Thioredoxin from Cerasicoccus, a sequence that may be one domain of a longer protein, is the target here: MSALTIVTKDTYATEVEQASQLVVIDFFSPWCMPCKAMEPVLDEIAAERADQVKIVKVDASAEPDLAAKFGIRGAPTFVALRNGEKVDMLIGAKPKQAMLDWIDSADL
The starting binder is a nanobody, numbered sequentially along the chain shown: EVQLVESGGGLVQAGESLRLSCAASGSIVSANNAGWYRQPPGKQREGVAAILRDGRTIYAESVKGRFAISKANAKNTVYLQMNSLRPEDTAVYYCKVSEGTKLYWGQGTQVTVSS

Predicted structure:
């Protein structure tokens, strides 16, 4: 099981909008095997990059309004935000280095 | 052990230029993403520019057209050319290199721009 926080509509403001660092949301669904495969990759990145980025998860099937807010059409989809504003979006499961490159590009 | 050493900071007048350098031991810069961040007085550290492993460059909006990031792979060094400096560019500038999940930061170099 992933160590990452699952964010709901009730915790979104606190966990995402009020965060001071770059936030990456992993929009997942429970039956999505590529989403499960990404969990250990994201756990490792979150632990090693805690100074740079906060990674959280949203269950897109449980939070349809949040998914609609960002136009989520499939899982996994990753959204990078700073101060509550979207910076970039990455669609689909990616190798670890591609995730790291994307985070570095979004961190400006 | 990876060490990042920034140099090239100093006191300049508005409109002048500086070139910052960040040298690393070994070969870490040529194979990895690198970038420059700055911390203005009394403010949080903010991103300035990045150069990715594939050569793509990315800039904060406030510095586009004035700053240029580059690297010299043979010298294992990343540079930040800062032109048309303004007092609001005053900050401690830090270089960063990303190797896998690891981040390496330099100790910083002061840039002060007087009007």
């Amino acid at each position: 099981m992933s160590a990452l926080t699952i964010v709901t509509k009730d915790t979104y403001a606190t966990e995402v909008e009020q965060a001071s660092q770059l936030v990456v949301i992993d929009f997942f669904s429970p039956w999505c095997m590529p989403c499960k495969a990404m969990e250990p990759v994201l756990d490792e990145i979150a632990a090693e990059r805690a100074d740079q980025v906060k990674i959280v998860k949203v269950d897109a099937s449980a939070e349809p309004d949040l998914a609609a807010k960002f136009g989520i059409r499939g899982a996994p989809t990753f959204v990078a935000l700073r101060n509550g504003e979207k910076v970039d979006m990455l669609i689909g499961a990616k190798p670890k280095q591609a995730m790291l490159d994307w985070i570095d590009s979004a961190d400006l | 052990e990876v060490q990042l050493v920034e140099s090239g900071g100093g006191l300049v007048q508005a409109g002048e230029s500086l070139r910052l350098s960040c040298a690393a031991s070994g070969s870490i810069v040529s194979a990895n993403n690198a970038g420059w961040y700055r911390q203005p007085p009394g403010k949080q550290r903010e991103g300035v520019a990045a150069i990715l492993r594939d050569g793509r460059t990315i800039y904060a909006e406030s510095v586009k057209g004035r700053f240029a990031i580059s690297k010299a792979n043979a010298k294992n060094t990343v540079y930040l050319q800062m032109n048309s400096l303004r007092p609001e560019d005053t900050a401690v500038y830090y270089c960063k290199v990303s190797e896998g999940t690891k981040l390496y930061w330099g100790q910083g170099t002061q840039v002060t721009v007087s009007s």
All structures and effects below are computed: each effect is an interface score from a structure prediction model, and no experiment has confirmed any of them.

The first variant paired two mutations in the binder's CDR2, Leu52Pro and Ile58Ala. Together they are expected to reduce affinity sharply, and since a variant replaces the parent only when it is predicted to be better, the starting design stayed the parent. In it, Leu52 lightly touched the target's Asp104 and Ser105, while Ile58 rested against Ser105 and Leu108. With both changed, the model could no longer place the binder reliably, so there are no new contacts to compare. Alanine offers less hydrophobic surface than isoleucine, and proline stiffens the backbone; either could plausibly have hurt, and the pair doesn't show which did.

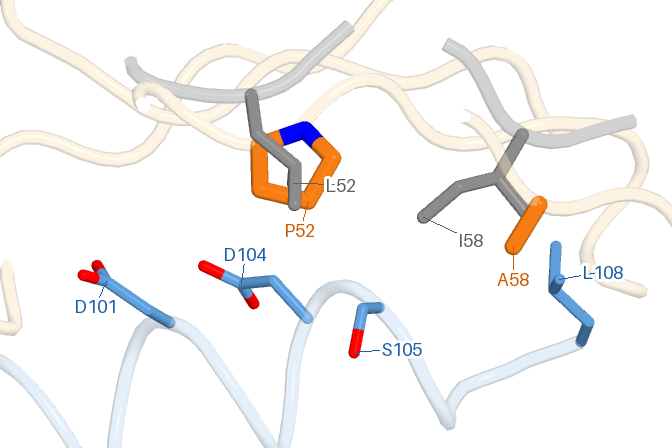
Leu52Pro and Ile58Ala, with the old side chains in gray, the new ones in orange and the target's Asp104, Ser105, Leu108 and Asp101 in blue. The close-ups each come from a single predicted structure, whose polar contacts are dashed; the text counts only contacts that most of the models share.

Next came Arg53Ile in CDR2 together with Thr101Asn in CDR3. This variant is also expected to reduce affinity by a wide margin. In the parent, Arg53 formed a salt bridge with the target's Asp101 and lay against Gln97. Thr101 touched Glu44, Ile45, Glu48 and Leu100, and its backbone hydrogen-bonded to Arg49. No dependable placement came back for the variant. Isoleucine has no charge to offer Asp101, which is a likely part of the problem, but the effect of Thr101Asn can't be separated from it here.

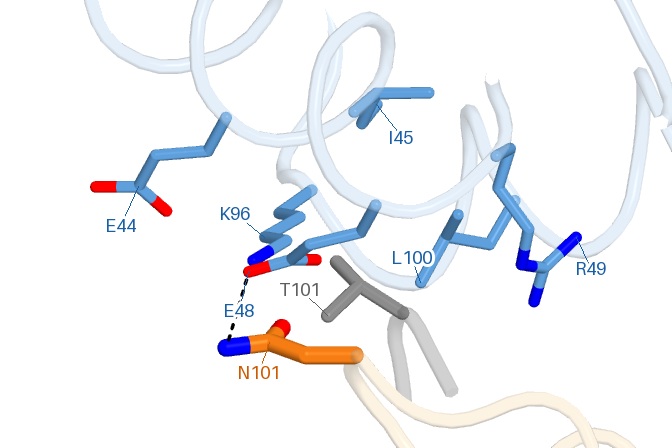
Thr101Asn, shown with the target's Glu44, Ile45, Glu48, Arg49, Lys96 and Leu100.

Asn33Phe, in CDR1, was then combined with Leu52Phe in CDR2. The result is expected to reduce affinity severely. Asn33 had been hydrogen-bonded to two target acids, Asp101 and Asp104, whereas Leu52 made only slight contact with Asp104 and Ser105. Once again the binder's position became unreliable. Phenylalanine's side chain can't form the hydrogen bonds that asparagine made, a probable cost at position 33, although the second bulky ring at position 52 may have contributed.

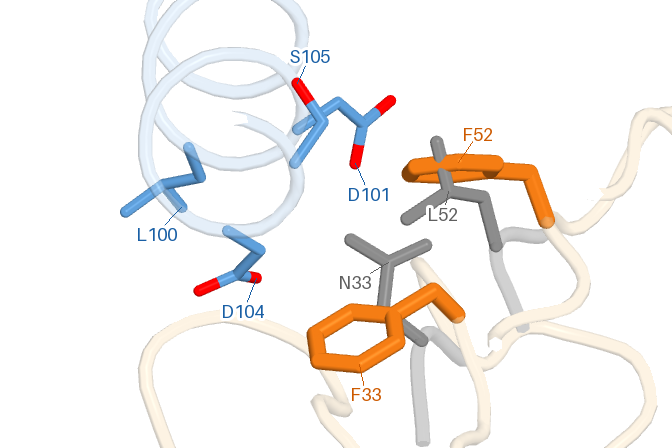
Asn33Phe and Leu52Phe beside the target's Leu100, Asp101, Asp104 and Ser105.

Two side chains were removed in the following variant, through Tyr59Gly in CDR2 and Leu103Gly in CDR3. It is expected to reduce affinity greatly. Tyr59 had merely grazed the target's Leu108, while Leu103 had sat against Arg49 and Gln52. The variant gave no trustworthy pose. Judged by the parent's contacts, Leu103 had more to lose, since glycine has no side chain to cover those two residues; still, the two mutations were never tested apart.

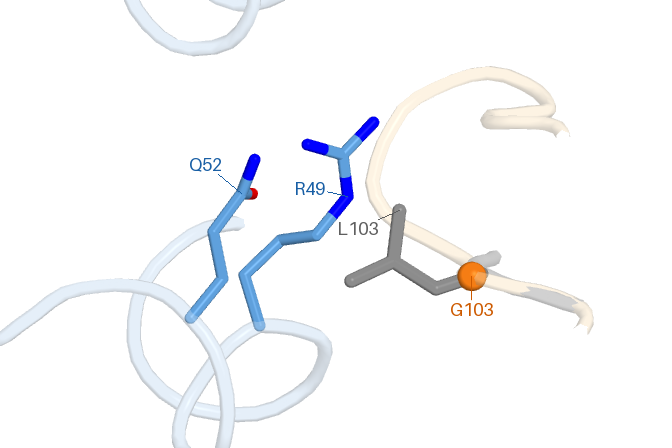
Leu103Gly near the target's Arg49 and Gln52, with the variant laid onto the parent's pose.

Asn33Ala changed a single CDR1 residue. Even alone, it is expected to reduce affinity drastically. Asparagine's hydrogen bonds to the target's Asp101 and Asp104 are beyond the reach of alanine's small, nonpolar side chain, and the model no longer settled on a reliable arrangement. With nothing else altered, the loss can be assigned to this position, and the missing polar group is the likeliest reason.

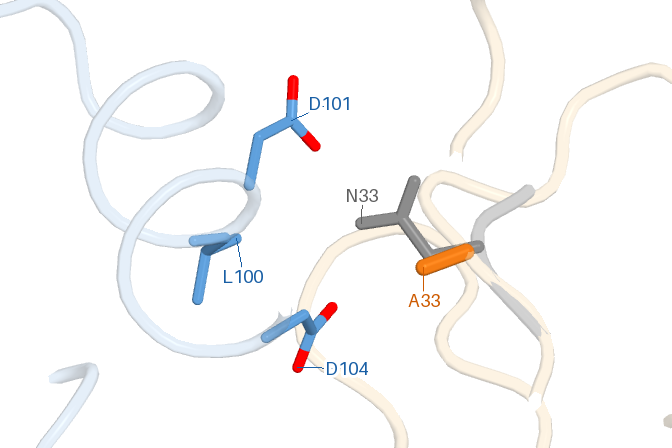
Asn33Ala with the target's Leu100, Asp101 and Asp104, the variant laid onto the parent's pose.

Leu52Arg in CDR2 and Thr101Gln in CDR3 were tried as a pair. The variant is expected to reduce affinity heavily. Leu52 had only a light touch on Asp104 and Ser105, and Thr101 had its contacts with Glu44, Ile45, Glu48 and Leu100 plus the backbone hydrogen bond to Arg49. What replaced them is unknown, because the predicted pose was unreliable. An added positive charge near Asp104 might have looked attractive, yet the contacts don't explain the failure or say which mutation caused it.

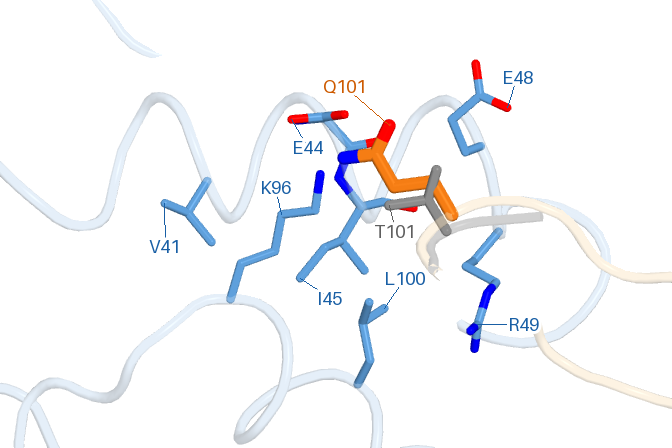
Thr101Gln with the target's Val41, Glu44, Ile45, Glu48, Arg49, Lys96 and Leu100, the variant laid onto the parent's pose.

Arg56Gln, in CDR2, is expected to leave affinity about where it was. Arg56 had brushed the target's Ser105, and glutamine made no lasting contact with the target at all. That fits a residue at the margin of the interface: the arginine's charge had no acidic partner in the parent, so there was probably little to lose. With no predicted gain, the parent kept its arginine.

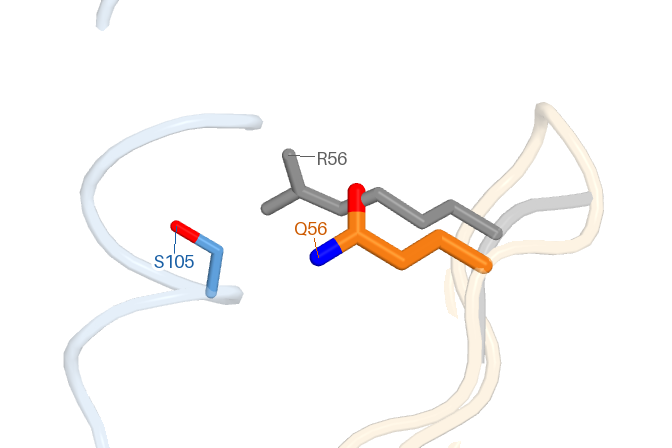
Arg56Gln beside the target's Ser105.

Arg53Leu put another uncharged side chain at position 53, this time with no companion mutation. It is expected to reduce affinity very strongly. The parent's arginine held the salt bridge to the target's Asp101 and leaned on Gln97; with leucine, the binder could not be placed with any assurance. Leucine is hydrophobic and cannot answer the aspartate's negative charge, so the lost salt bridge is the most natural explanation. It also makes Arg53Ile a more credible contributor to the earlier paired failure.

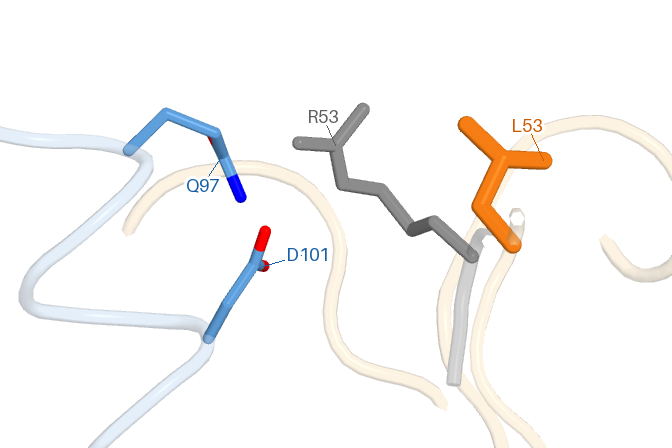
Arg53Leu facing the target's Gln97 and Asp101.

Ile58Leu, a swap between two hydrophobic residues of CDR2, is expected to make essentially no difference to affinity. Isoleucine had rested on the target's Ser105 and Leu108, and leucine did exactly the same. The two side chains are similar in size and equally nonpolar, which probably accounts for the unchanged prediction. The parent retained Ile58.

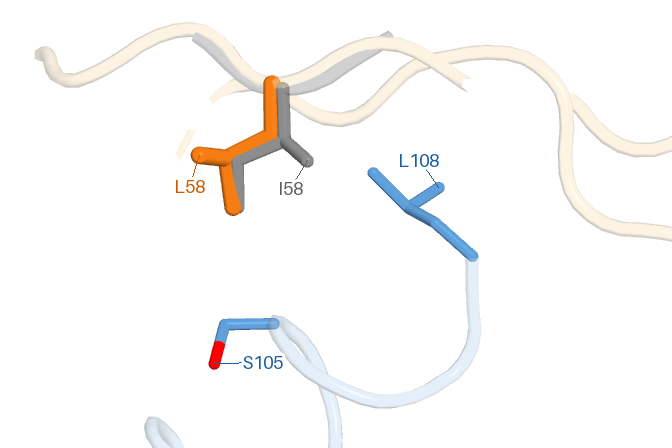
Ile58Leu against the target's Ser105 and Leu108.

In CDR3, Ser98Tyr traded a small polar residue for a large aromatic one. It is expected to reduce affinity dramatically. Ser98 had hydrogen-bonded to the target's Asp104, and the variant yielded no pose that could be relied on. Tyrosine also carries a hydroxyl group, so polarity alone doesn't account for the result; its much greater bulk is the likelier obstacle.

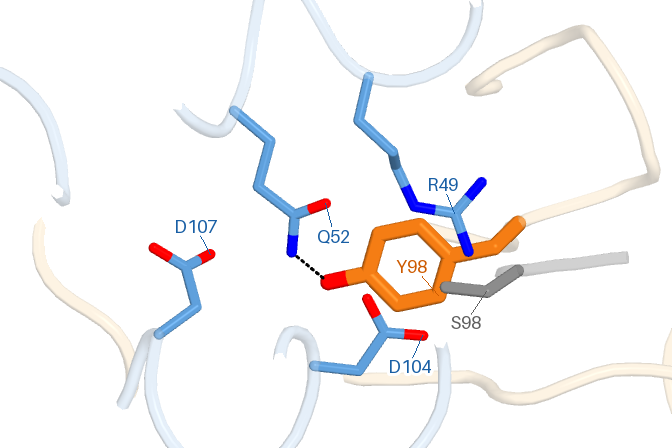
Ser98Tyr with the target's Arg49, Gln52, Asp104 and Asp107.

Gly100Leu added a hydrophobic side chain to CDR3. It is expected to reduce affinity plainly, though this time the pose remained readable. Glycine's backbone had hydrogen-bonded to the target's Arg49; leucine lost that bond and lay instead against the target's Lys96 and Gln97. Glu99 of the binder gained a backbone hydrogen bond to Arg49, but Thr101 lost its own, along with its contact with Glu44, and Tyr37 lost its hydrogen bond to Asp107. The new side chain seems to have made contacts of its own at the expense of its neighbors'.

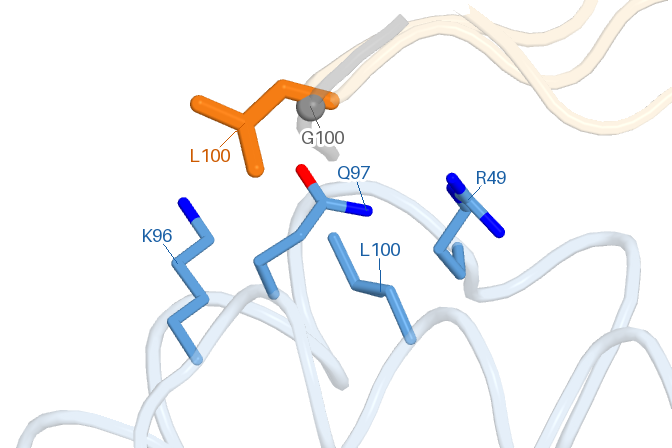
Gly100Leu with the target's Arg49, Lys96, Gln97 and Leu100.

Thr101Gly stripped the side chain from a CDR3 residue that had touched four target residues. Even so, it is expected to leave affinity roughly unchanged. The contacts with Glu44, Ile45, Glu48 and Leu100 disappeared, but the backbone hydrogen bond to Arg49 survived. Threonine is small and partly polar, so its side chain was probably contributing little on this surface. The parent still carried Thr101.

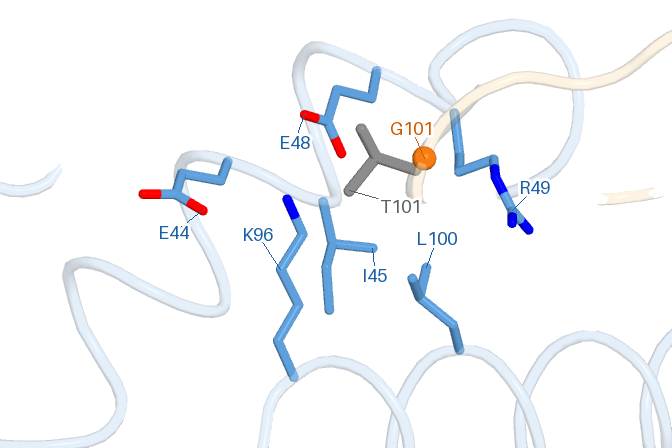
Thr101Gly with the target's Glu44, Ile45, Glu48, Arg49, Lys96 and Leu100.

Ala50Val and Ile58Val, both in CDR2, were introduced together. The pair is expected to enhance affinity, so both mutations were carried forward in a new parent. Their contacts hardly foretell this. Ala50 had just reached the target's Leu108, and Val50 lightly touched Asp104 as well; Val58 kept Leu108 but gave up the Ser105 contact that Ile58 had made. Over in CDR3, Thr101 lost its contact with Glu44. The contact list doesn't explain the gain, and neither valine can claim it alone.

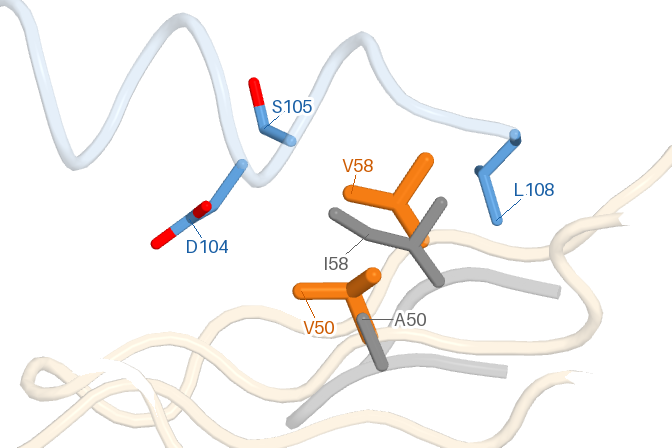
Ala50Val and Ile58Val beside the target's Asp104, Ser105 and Leu108.

On this new parent, Thr101Ile is expected to enhance affinity further, and it too was kept. Thr101 had been touching the target's Glu48 and Leu100; isoleucine covered those and also reached Glu44 and Ile45, while the backbone hydrogen bond to Arg49 stayed in place. Isoleucine is larger and more hydrophobic than threonine, which likely suits a patch containing Ile45 and Leu100.

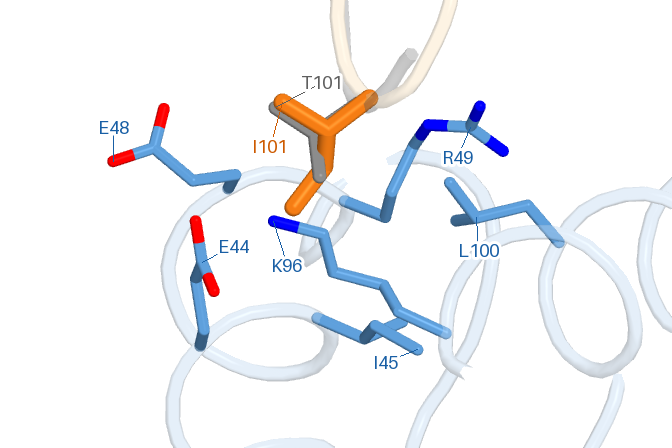
Thr101Ile with the target's Glu44, Ile45, Glu48, Arg49, Lys96 and Leu100.

Asn33Tyr in CDR1 was next joined to Ile101Thr, which undid the previous CDR3 change. This combination is expected to reduce affinity enormously, and its pose was not dependable. Asn33 had been hydrogen-bonded to the target's Asp101 and Asp104, and Ile101 had covered Glu44, Ile45, Glu48 and Leu100. Thr101 had already sat in the preceding parent without such a collapse, which points to Tyr33. Tyrosine is polar but far bulkier than asparagine, so size is the probable difficulty.

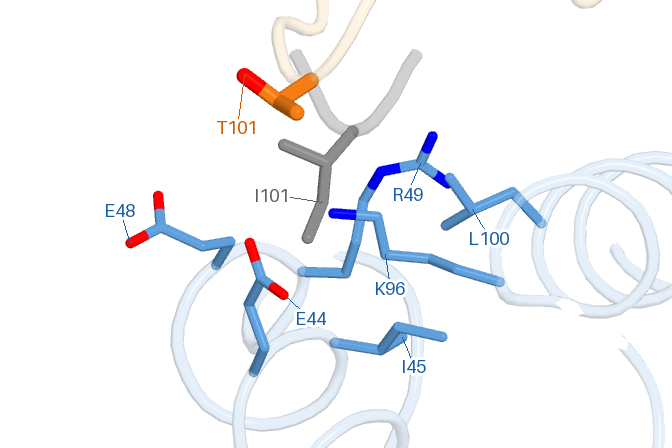
Ile101Thr with the target's Glu44, Ile45, Glu48, Arg49, Lys96 and Leu100, the variant laid onto the parent's pose.

Val58Ile and Ile101Thr then returned one CDR2 and one CDR3 position to their original residues, leaving Val50 in place. The variant is expected to reduce affinity clearly, but not disastrously. Ile58 regained its contact with the target's Ser105 while keeping Leu108. Thr101 held on to Glu44, Glu48, Leu100 and the backbone hydrogen bond to Arg49, but lost Ile45. That smaller hydrophobic contact is a plausible cause, although the change at position 58 may share the blame.

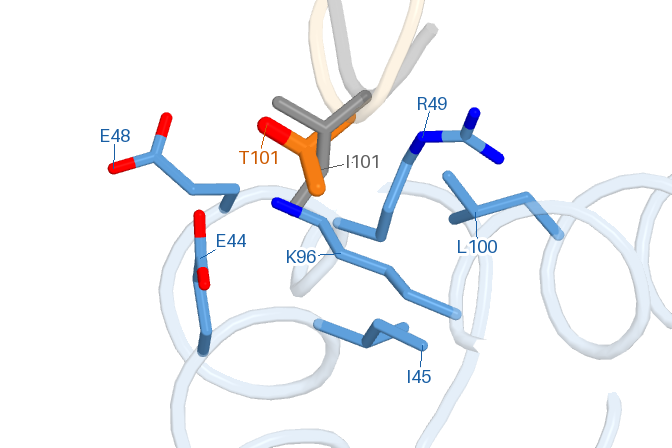
Ile101Thr with the target's Glu44, Ile45, Glu48, Arg49, Lys96 and Leu100.

Two CDR3 mutations followed, Lys96Gln and Ile101Val. Together they are expected to reduce affinity profoundly. The binder's Lys96 had formed a salt bridge with the target's Asp104, and Ile101 had its full set of hydrophobic and backbone contacts. No firm pose emerged. Glutamine is polar but uncharged, so losing the salt bridge is the more obvious suspect; valine is only slightly smaller than isoleucine, but its share remains untested.

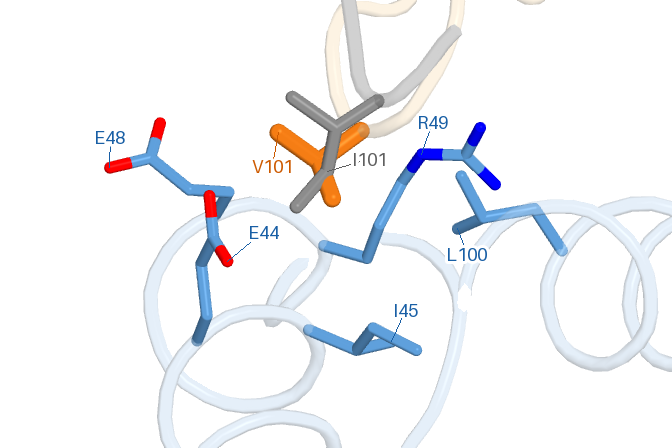
Ile101Val with the target's Glu44, Ile45, Glu48, Arg49 and Leu100, the variant laid onto the parent's pose.

Gly100Thr tried a smaller, more polar side chain than leucine at the same CDR3 position. It is still expected to reduce affinity noticeably. The backbone hydrogen bond to the target's Arg49 remained, Glu99 added another, and Tyr37 bonded to the backbone of Asp107. Against that, the binder's Lys96 exchanged its salt bridge with Asp104 for one with Asp107, and Ile101 lost Glu44 and Ile45. As with leucine, a side chain at position 100 appears to disturb the contacts around it.

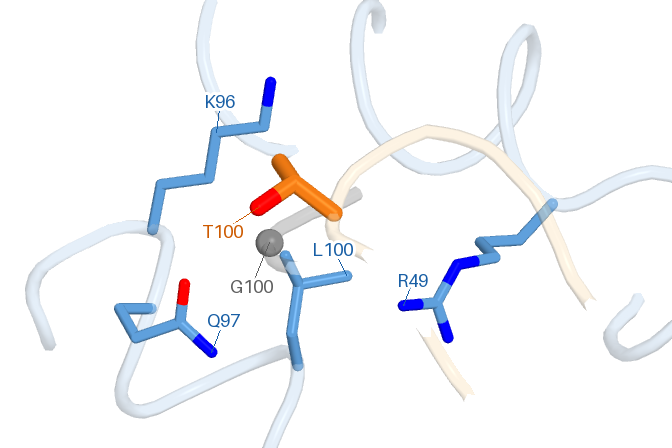
Gly100Thr with the target's Arg49, Lys96, Gln97 and Leu100.

Ser98Lys and Gly100Trp enlarged two CDR3 positions at once. The variant is expected to reduce affinity massively. Ser98 had hydrogen-bonded to the target's Asp104, and the backbone of Gly100 to Arg49; neither contact could be traced afterward, because the pose was unreliable. Lysine's positive charge might have been expected to suit an aspartate, so added bulk is the likelier trouble, at one position or both. The parent was left as it stood.

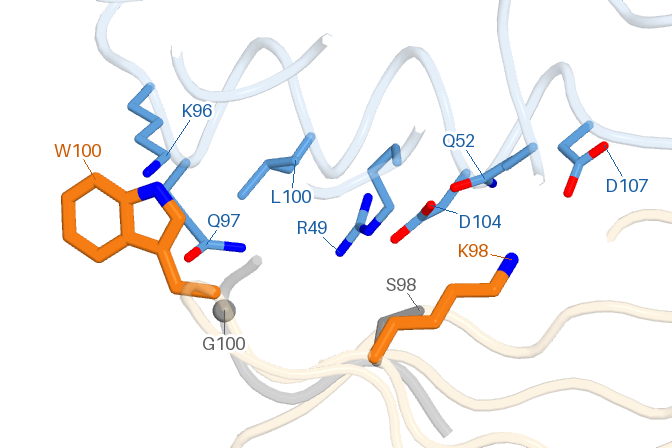
Ser98Lys and Gly100Trp with the target's Arg49, Gln52, Lys96, Gln97, Leu100, Asp104 and Asp107.

The best design overall therefore carries Ala50Val, Ile58Val and Thr101Ile, and is expected to enhance affinity greatly relative to the start: EVQLVESGGGLVQAGESLRLSCAASGSIVSANNAGWYRQPPGKQREGVAVILRDGRTVYAESVKGRFAISKANAKNTVYLQMNSLRPEDTAVYYCKVSEGIKLYWGQGTQVTVSS

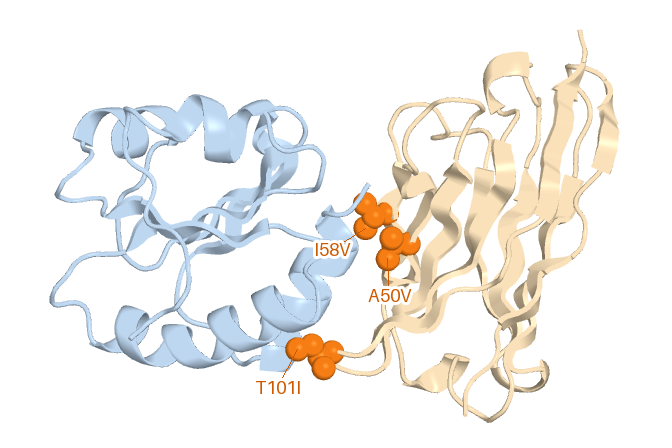
The whole final complex, with the target in pale blue, the binder in pale orange and the side chains that differ from the start as orange spheres.

What the predictions favor for this target is a binder that meets its acidic residues with matching polar and charged groups, and its hydrophobic patch with a well-sized greasy side chain. Asn33 is the preferred partner for Asp101 and Asp104: alanine failed alone, and phenylalanine and tyrosine failed in pairs. Arg53 should keep its positive charge for Asp101, as leucine failed alone and isoleucine in a pair. Lys96 probably matters for the same reason, through Asp104, but its only replacement was tested alongside another mutation.

Position 98 favors a small polar residue such as serine, and position 100 favors glycine, since both leucine and threonine there lowered the prediction. At position 101, isoleucine looks best against Ile45 and Leu100; threonine and glycine were tolerated in the starting design, but were no better than each other. Position 58 accepts isoleucine, leucine or valine near Leu108, with valine at 50 and 58 favored only as a pair. Leu52 and Leu103 are sensible to keep, though every change to them came with a second mutation.

The things to avoid are uncharged residues at 53, loss of the amide at 33, and bulk at 98 or 100. Position 56, at the edge, seems free to vary.